# Mutating a nanobody against topoisomerase II

An arginine on a strand of the target, topoisomerase II from Gammaproteobacteria, reached toward the CDR2 and CDR3 loops of the starting nanobody. Nearby lay an exposed strand edge and a hydrophobic patch.

Target sequence, possibly a single domain: MQELIIDVALPAERYLAWYRGSAQRVLMHSRDGRRVSLPAHHLRPFLSHDGVYGSFVMRFTDDGKLLSLERLDG

Starting nanobody: QVQLVESGGGSVQAGGSLRLSCVASGDTFSVKSYGWFRQAPGKEREGVAALDVSGGSTYYADSVKGRFTVSLDNAKNTVYLQMNSLKPEDTALYYCAATKREIYLVGQASSYAYWGQGTQVTVSA

A model of the two together, with the target as the first chain:
Amino acid sequence: MQELIIDVALPAERYLAWYRGSAQRVLMHSRDGRRVSLPAHHLRPFLSHDGVYGSFVMRFTDDGKLLSLERLDG
Amino acid sequence: QVQLVESGGGSVQAGGSLRLSCVASGDTFSVKSYGWFRQAPGKEREGVAALDVSGGSTYYADSVKGRFTVSLDNAKNTVYLQMNSLKPEDTALYYCAATKREIYLVGQASSYAYWGQGTQVTVSA
């Protein structure tokens, strides 16, 4: 099992562009420097009026299948 | 199952260009991502470029960004890697790879299940 942390700061107007189909994936770096491509729909449960903000733990199988995406407390 | 056959490798002087092709056959409708990887003698295999089939998003290693372009011709089931401004450090065996799974970690070879045999690219000073 692999685990990494991403820090997300996406204002609502940028997320709405994804929701309307203008962008399908968010490109970012994890805290340990790995490049992450995350389909935008995974962030939908965390959307607020201000957008998506927070730190998240992503967990994967050893061959890269996504197992979970959870908000870090704090 | 997915079969991949690379072609287009060869020798070129620094500053030159090459275009690699990768013809996919078999269950290509199920493929979600194609990737290009390379391995130089004595080094670990590294991700060079990748393409997400459904959205057309592309990803590049920092060492090749701005010089290499990955593309897909769906009608021909062929993935291309256009390599411009080649440098001696680009010398490697280049592999085409495919997966039927969603990719979350860019450039991770373990995420790809299907591999070609590779095509050699040699760039002389």

All structures, and all verdicts on whether a mutation strengthened, weakened or maintained binding, came from computation rather than experiment. Each variant was compared with its parent, the best design up to that point. Numbering is sequential along each chain and follows no antibody scheme.

## Aspartate in place of Ser54

The binder's Ser54, in CDR2, had no lasting contact with the target. With aspartate there, predicted affinity was essentially unchanged. The new carboxylate found no partner either, and serine stayed.

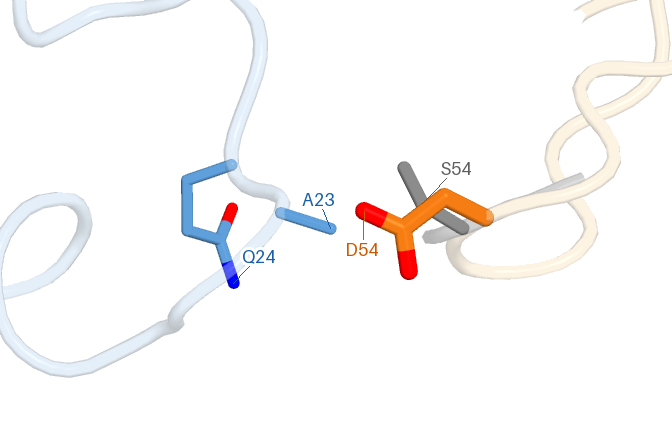
Aspartate (orange) in place of Ser54 (gray), with target Ala23 and Gln24 (blue). These views use one predicted model apiece and draw its polar contacts as dashes; only those that persist from model to model count as bonds in the text.

## Lysine in place of Glu102

Glu102, in CDR3, formed a salt bridge with target Arg25 and lay against Pro39. Lysine made predicted affinity much lower. The variant could not be placed reliably on the target, though repulsion between lysine and Arg25 was a plausible cause.

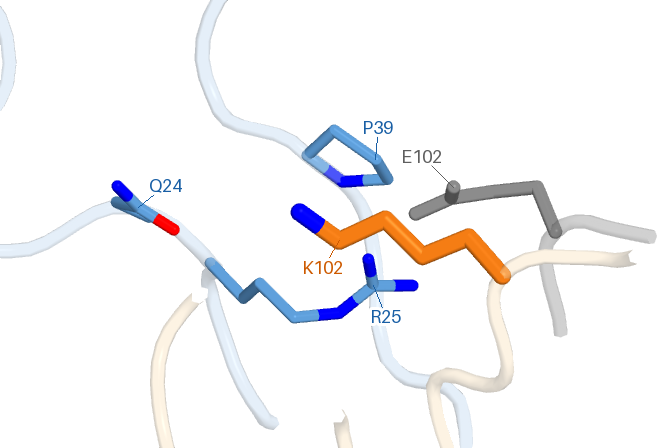
Lysine in place of Glu102, overlaid on the parent's pose, with target Gln24, Arg25 and Pro39.

## Phenylalanine in place of Tyr59

Tyr59, in CDR2, hydrogen-bonded to target Arg25 and Ser37 and rested against Leu27 and Ser37. Removing its hydroxyl left predicted affinity about the same. Phenylalanine kept the packing without the hydrogen bonds, suggesting that those bonds added little. The parent was retained.

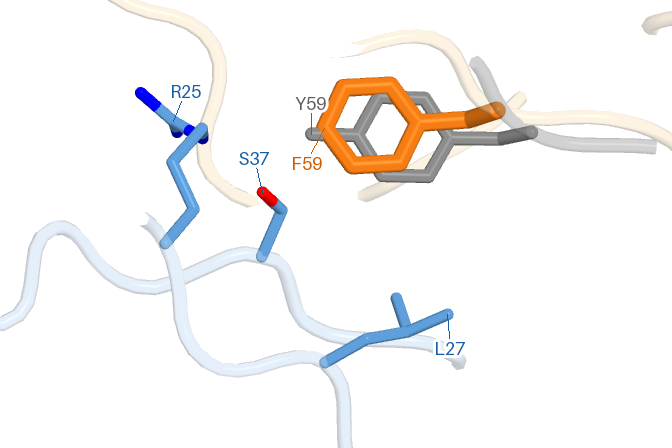
Phenylalanine in place of Tyr59, with target Arg25, Leu27 and Ser37.

## Valine in place of Gln108

Gln108, in CDR3, only grazed target Gln2, Asp62, Asp63 and Gly64. Predicted affinity held steady with valine, which made no persistent contact. The position appeared peripheral, and the mutation was not kept.

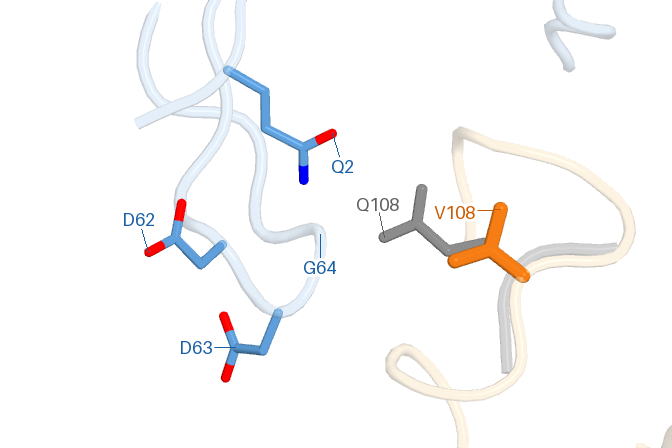
Valine in place of Gln108, with target Gln2, Asp62, Asp63 and Gly64.

## Aspartate in place of Lys32

Lys32, in CDR1, had no stable partner on the target. Reversing its charge gave higher predicted affinity, and this variant became the parent. Asp32 formed a salt bridge with target Arg25, the likely source of the gain.

The pose also shifted. Binder Tyr59 lost its hydrogen bonds and its contact with target Leu27, settling against Arg35, while binder Arg101 reached target Gly64 and the backbone of Asp62.

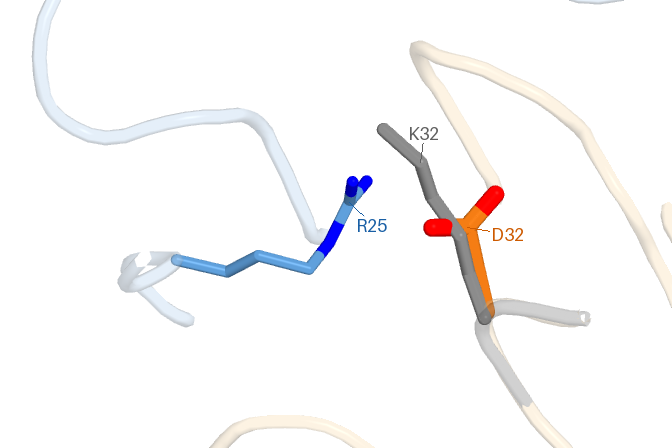
Aspartate in place of Lys32, with target Arg25 and the old binder overlaid on the new pose.

## Glycine in place of Glu102, threonine in place of Ile103

In the shifted pose, binder Glu102 touched target Pro39 and hydrogen-bonded to His42 and the Leu66 backbone, while its own backbone bonded to Arg25. Its neighbor Ile103 nestled among target Leu38, Phe60, Gly64 and Leu66, pairing backbones with Gly64.

Predicted affinity was far lower for the double mutant, and no dependable pose emerged. A looser loop or lost hydrophobic packing could have been responsible, but this variant could not separate the two.

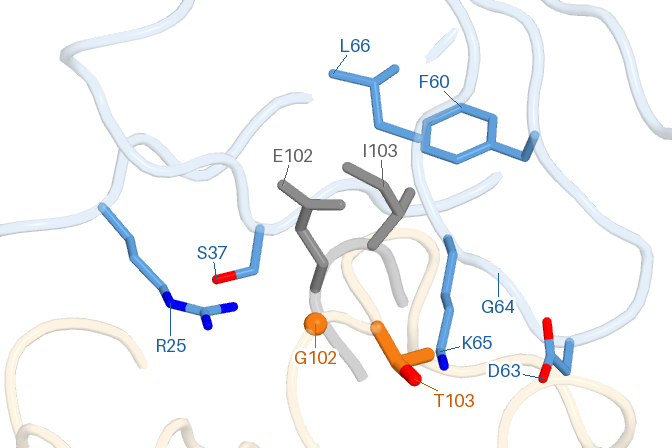
Glycine in place of Glu102 and threonine in place of Ile103, with target residues including Arg25, Phe60, Gly64 and Leu66.

## Tryptophan in place of Tyr59, glycine in place of Glu102

Binder Tyr59 leaned on target Arg35, and binder Glu102 still engaged target Arg25, Pro39, His42 and Leu66. Together these mutations yielded higher predicted affinity, and both were carried forward.

Trp59 lay against Arg35, while Gly102 kept only the backbone bond to Arg25. Elsewhere, binder Asp32, Ile103 and Leu105 gained packing against target Arg25, His42 and Gln2, respectively, and binder Arg101 lost contacts with target Asp62 through Gly64. A broader ring or a more pliable CDR3 may have helped, but neither mutation was tested alone. Glycine's acceptance here did cast suspicion on threonine in the previous variant.

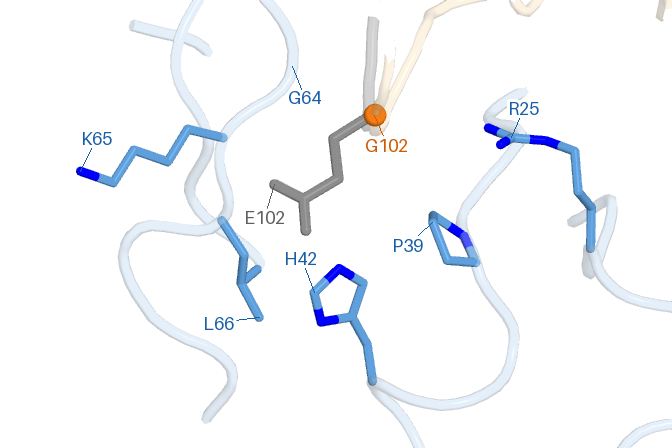
Glycine in place of Glu102, with target residues including Arg25, Pro39, His42 and Leu66.

## Histidine in place of Tyr104

Tyr104, in CDR3, covered target Arg25 and Ser37 and paired its backbone with that of Ser37. Predicted affinity came out lower with histidine. The Ser37 contacts survived, but a hydrogen bond replaced the packing against Arg25. A broad aromatic face probably suited the flat guanidinium group better than a smaller, polar ring did.

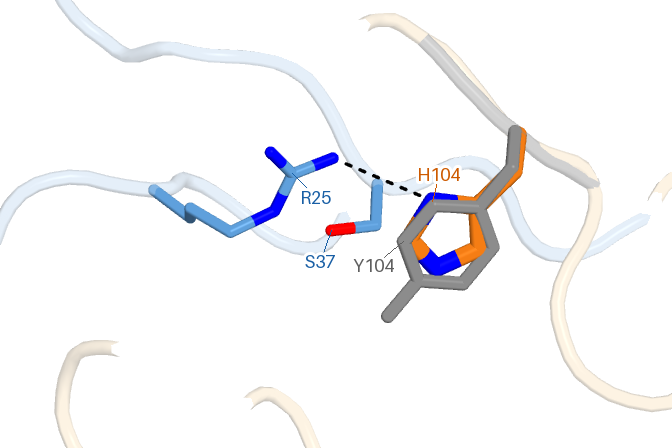
Histidine in place of Tyr104, with target Arg25 and Ser37.

## Tyrosine in place of Ser110

Ser110, in CDR3, just brushed target Gln2 and Asp62. Tyrosine sent predicted affinity much lower. It packed against Gln2 and hydrogen-bonded to target Arg34, while binder Leu105 lost its own contact with Gln2. The ring may have crowded this edge of the site, although the contacts did not account for so large a drop.

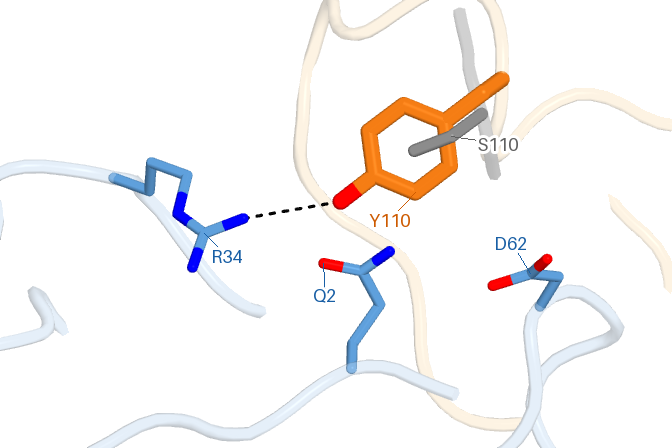
Tyrosine in place of Ser110, with target Gln2, Arg34 and Asp62.

## Methionine in place of Asp52, glycine in place of Leu105

Asp52, in CDR2, made a salt bridge with target Arg25, and Leu105, in CDR3, sat against target Gln2, Arg34, Val36 and Phe60. The variant had far lower predicted affinity and no trustworthy pose. It lost a charge pair and a hydrophobic side chain at once, so either loss could have dominated.

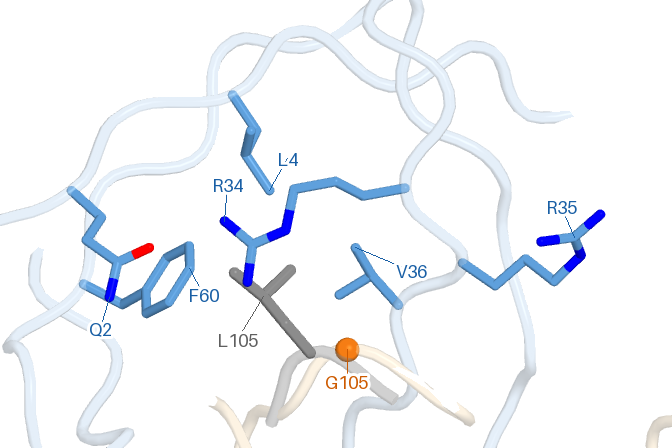
Glycine in place of Leu105, with target residues including Gln2, Arg34, Val36 and Phe60.

## Threonine in place of Ile103

Binder Ile103 now occupied the patch formed by target Leu38, His42, Phe60, Gly64 and Leu66. With threonine as the only mutation, predicted affinity was sharply lower.

Thr103 touched only Gly64 within that patch, and its backbone bonded to target Arg25. The pose shifted, bringing binder Tyr104 against target Leu38, Pro39 and His42. Threonine was probably too short and polar for this greasy surface.

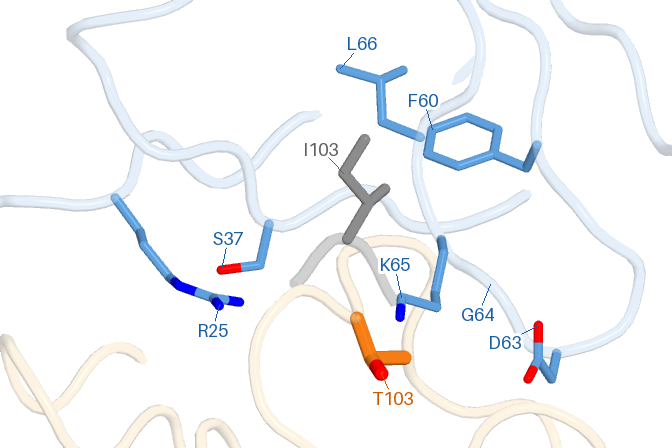
Threonine in place of Ile103, with target residues including Arg25, Phe60, Gly64 and Leu66.

## Histidine in place of Ser110

The parent's Ser110 still made only glancing contact with target Gln2 and Asp62. Histidine led to lower predicted affinity. It merely skimmed Gln2, so the contacts offered no clear explanation, though this was another ring that fared poorly here.

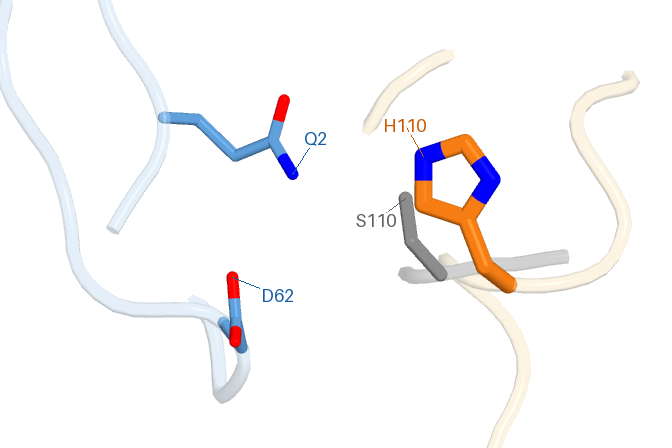
Histidine in place of Ser110, with target Gln2 and Asp62.

## Tyrosine in place of Lys100, histidine in place of Ser111

In CDR3, Lys100 lightly touched target Asp63, and Ser111 did the same with Asp62. Replacing both left predicted affinity much lower.

Tyr100 found no steady partner, and His111 grazed target Gln2 and Phe60, both of which binder Leu105 stopped packing against. That disturbance, or the removal of a positive charge near the target's aspartates, may have caused the drop.

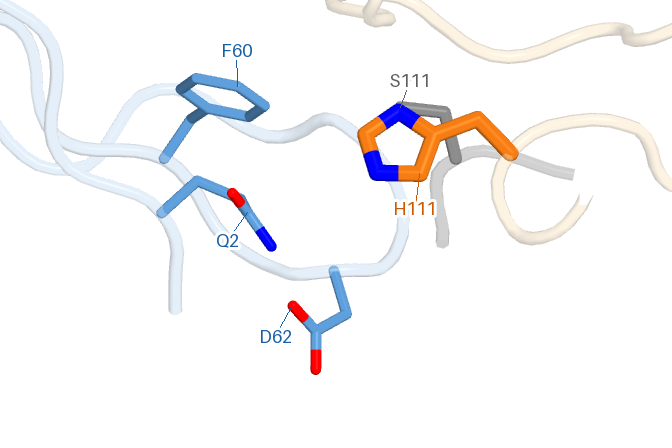
Histidine in place of Ser111, with target Gln2, Phe60 and Asp62.

## Tyrosine in place of Leu105, glutamine in place of Ser110

Binder Leu105 rested on target Gln2, Arg34, Val36 and Phe60, while binder Ser110 sat at the fringe, by Gln2 and Asp62. Predicted affinity was comparable to that of the parent, which was kept.

Tyr105 preserved leucine's packing and added hydrogen bonds to Gln2 and Arg34, while Gln110 made only faint contacts. Position 105 seemed to have room for a ring, at least in this pairing.

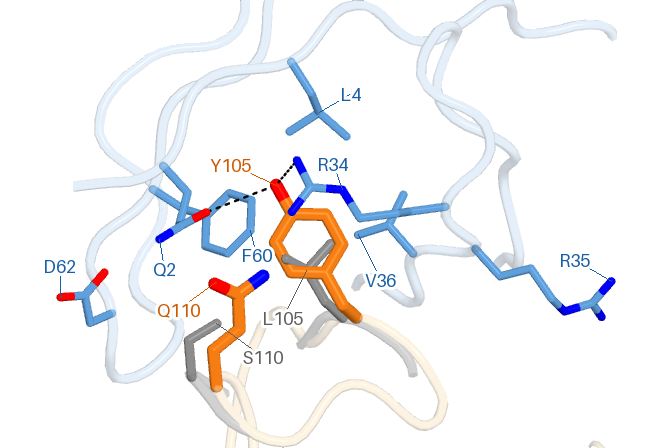
Tyrosine in place of Leu105 and glutamine in place of Ser110, with target residues including Gln2, Arg34, Val36 and Phe60.

## Asparagine in place of Asp52

Binder Asp52 paired its charge with target Arg25. Its neutral counterpart, asparagine, gave lower predicted affinity and hardly touched the arginine. Because the two side chains are nearly the same size, the result pointed to the lost charge.

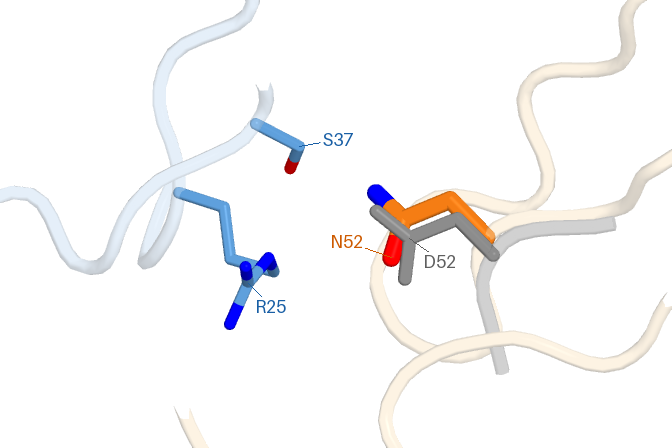
Asparagine in place of Asp52, with target Arg25 and Ser37.

## Leucine in place of Tyr104

The ring of binder Tyr104 lay across target Arg25 and Ser37. Predicted affinity was far lower with leucine, which kept the backbone bond and packing at Ser37 but no longer met Arg25. As with histidine, uncovering the arginine was the likely cost, and hydrophobicity alone did not seem to suffice.

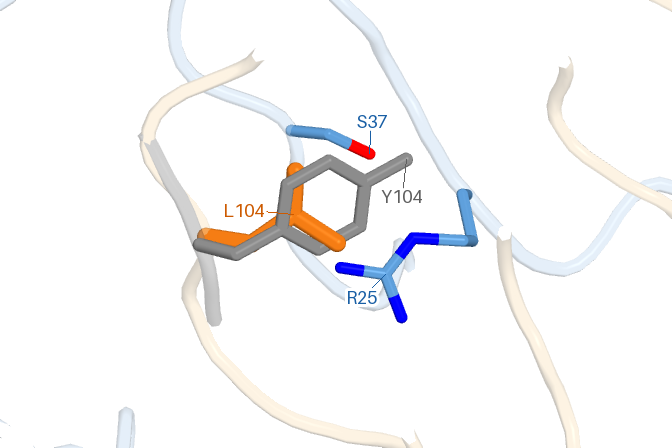
Leucine in place of Tyr104, with target Arg25 and Ser37.

## Tryptophan in place of Asp52

This mutation put a large ring where binder Asp52 had formed its salt bridge with target Arg25. The result was much lower predicted affinity.

Trp52 spread over target Arg25, Leu27 and Ser37 and hydrogen-bonded to Ser37. However, the salt bridge was gone, and binder Tyr104 no longer covered Arg25. The added surface apparently could not make up for those losses.

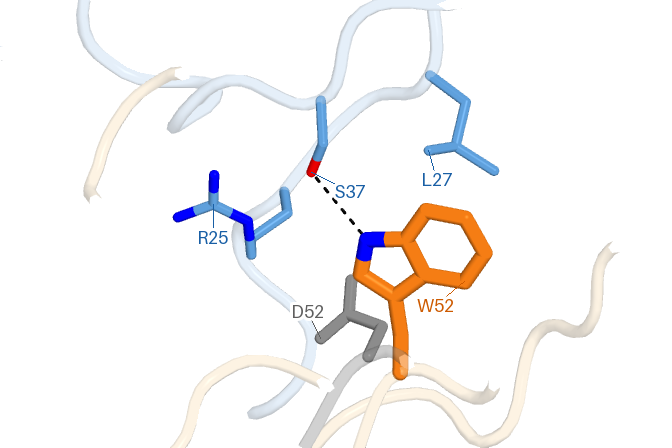
Tryptophan in place of Asp52, with target Arg25, Leu27 and Ser37.

## Glutamate in place of Asp52

Here binder Asp52, the salt-bridge partner of target Arg25, was lengthened by a methylene group. Predicted affinity was higher, and the variant became the parent.

Glu52 kept the salt bridge, packed against Arg25 and hydrogen-bonded to target Ser37. The extra reach probably let it add contacts while retaining the charge that asparagine and tryptophan lacked.

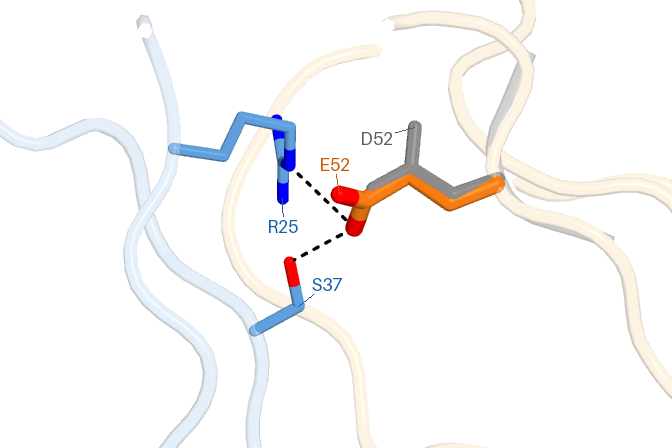
Glutamate in place of Asp52, with target Arg25 and Ser37.

## Threonine in place of Ile103, in the Glu52 parent

Binder Ile103 still sat among target Leu38, His42, Phe60, Gly64 and Leu66. Threonine again produced far lower predicted affinity. It managed only packing against Gly64 and a bond from its backbone to target Arg25, suggesting that Glu52 could not compensate for a poorly filled hydrophobic patch.

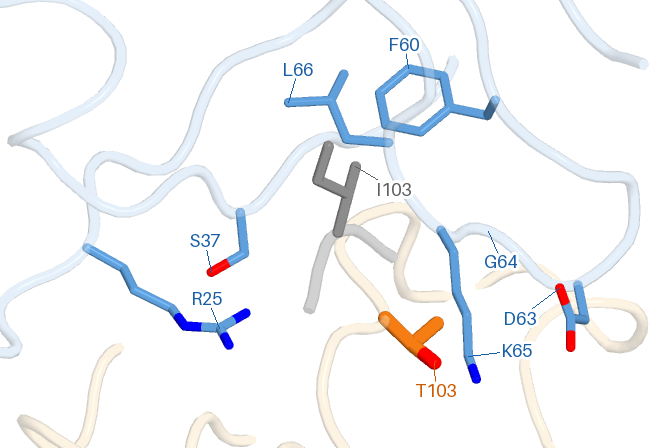
Threonine in place of Ile103, with target residues including Arg25, Ser37, Phe60, Gly64 and Leu66.

## The resulting design

The best design carried aspartate in place of Lys32, glutamate in place of Asp52, tryptophan in place of Tyr59 and glycine in place of Glu102. Its predicted affinity was much higher than the starting nanobody's, and its interface was modelled with confidence.

Final sequence: QVQLVESGGGSVQAGGSLRLSCVASGDTFSVDSYGWFRQAPGKEREGVAALEVSGGSTWYADSVKGRFTVSLDNAKNTVYLQMNSLKPEDTALYYCAATKRGIYLVGQASSYAYWGQGTQVTVSA

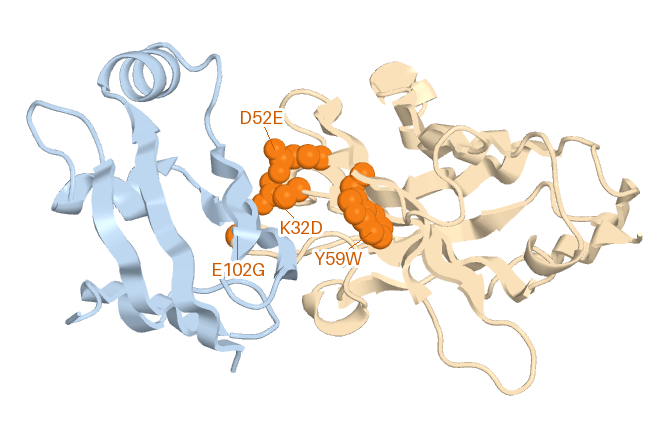
The final complex, with the target pale blue, the binder pale orange and the mutated side chains as orange spheres.

## What this target wanted from a binder

The predictions favored surrounding target Arg25 with acids and an aromatic face: aspartate at binder position 32, glutamate at 52 and tyrosine at 104. They also favored a hydrophobic anchor, with Ile103 against target Leu38, Phe60 and Leu66, and a sizeable side chain at 105 over target Val36 and Phe60.

The backbones of binder Tyr104 and Val106 paired with the target strand at Ser37 and Arg35. Binder Trp59 and Gly102 were favored as a pair, and Lys100 formed a salt bridge with target Asp63 in the final model. The mutations tried at binder positions 54 and 108 made little difference.

The predictions argued against a neutral residue at 52, threonine at 103, histidine or leucine at 104, rings at 110 and, in the starting design, lysine at 102. New contacts alone were a poor guide, since bulky side chains that made them while displacing a neighbor's packing gave much lower predicted affinity.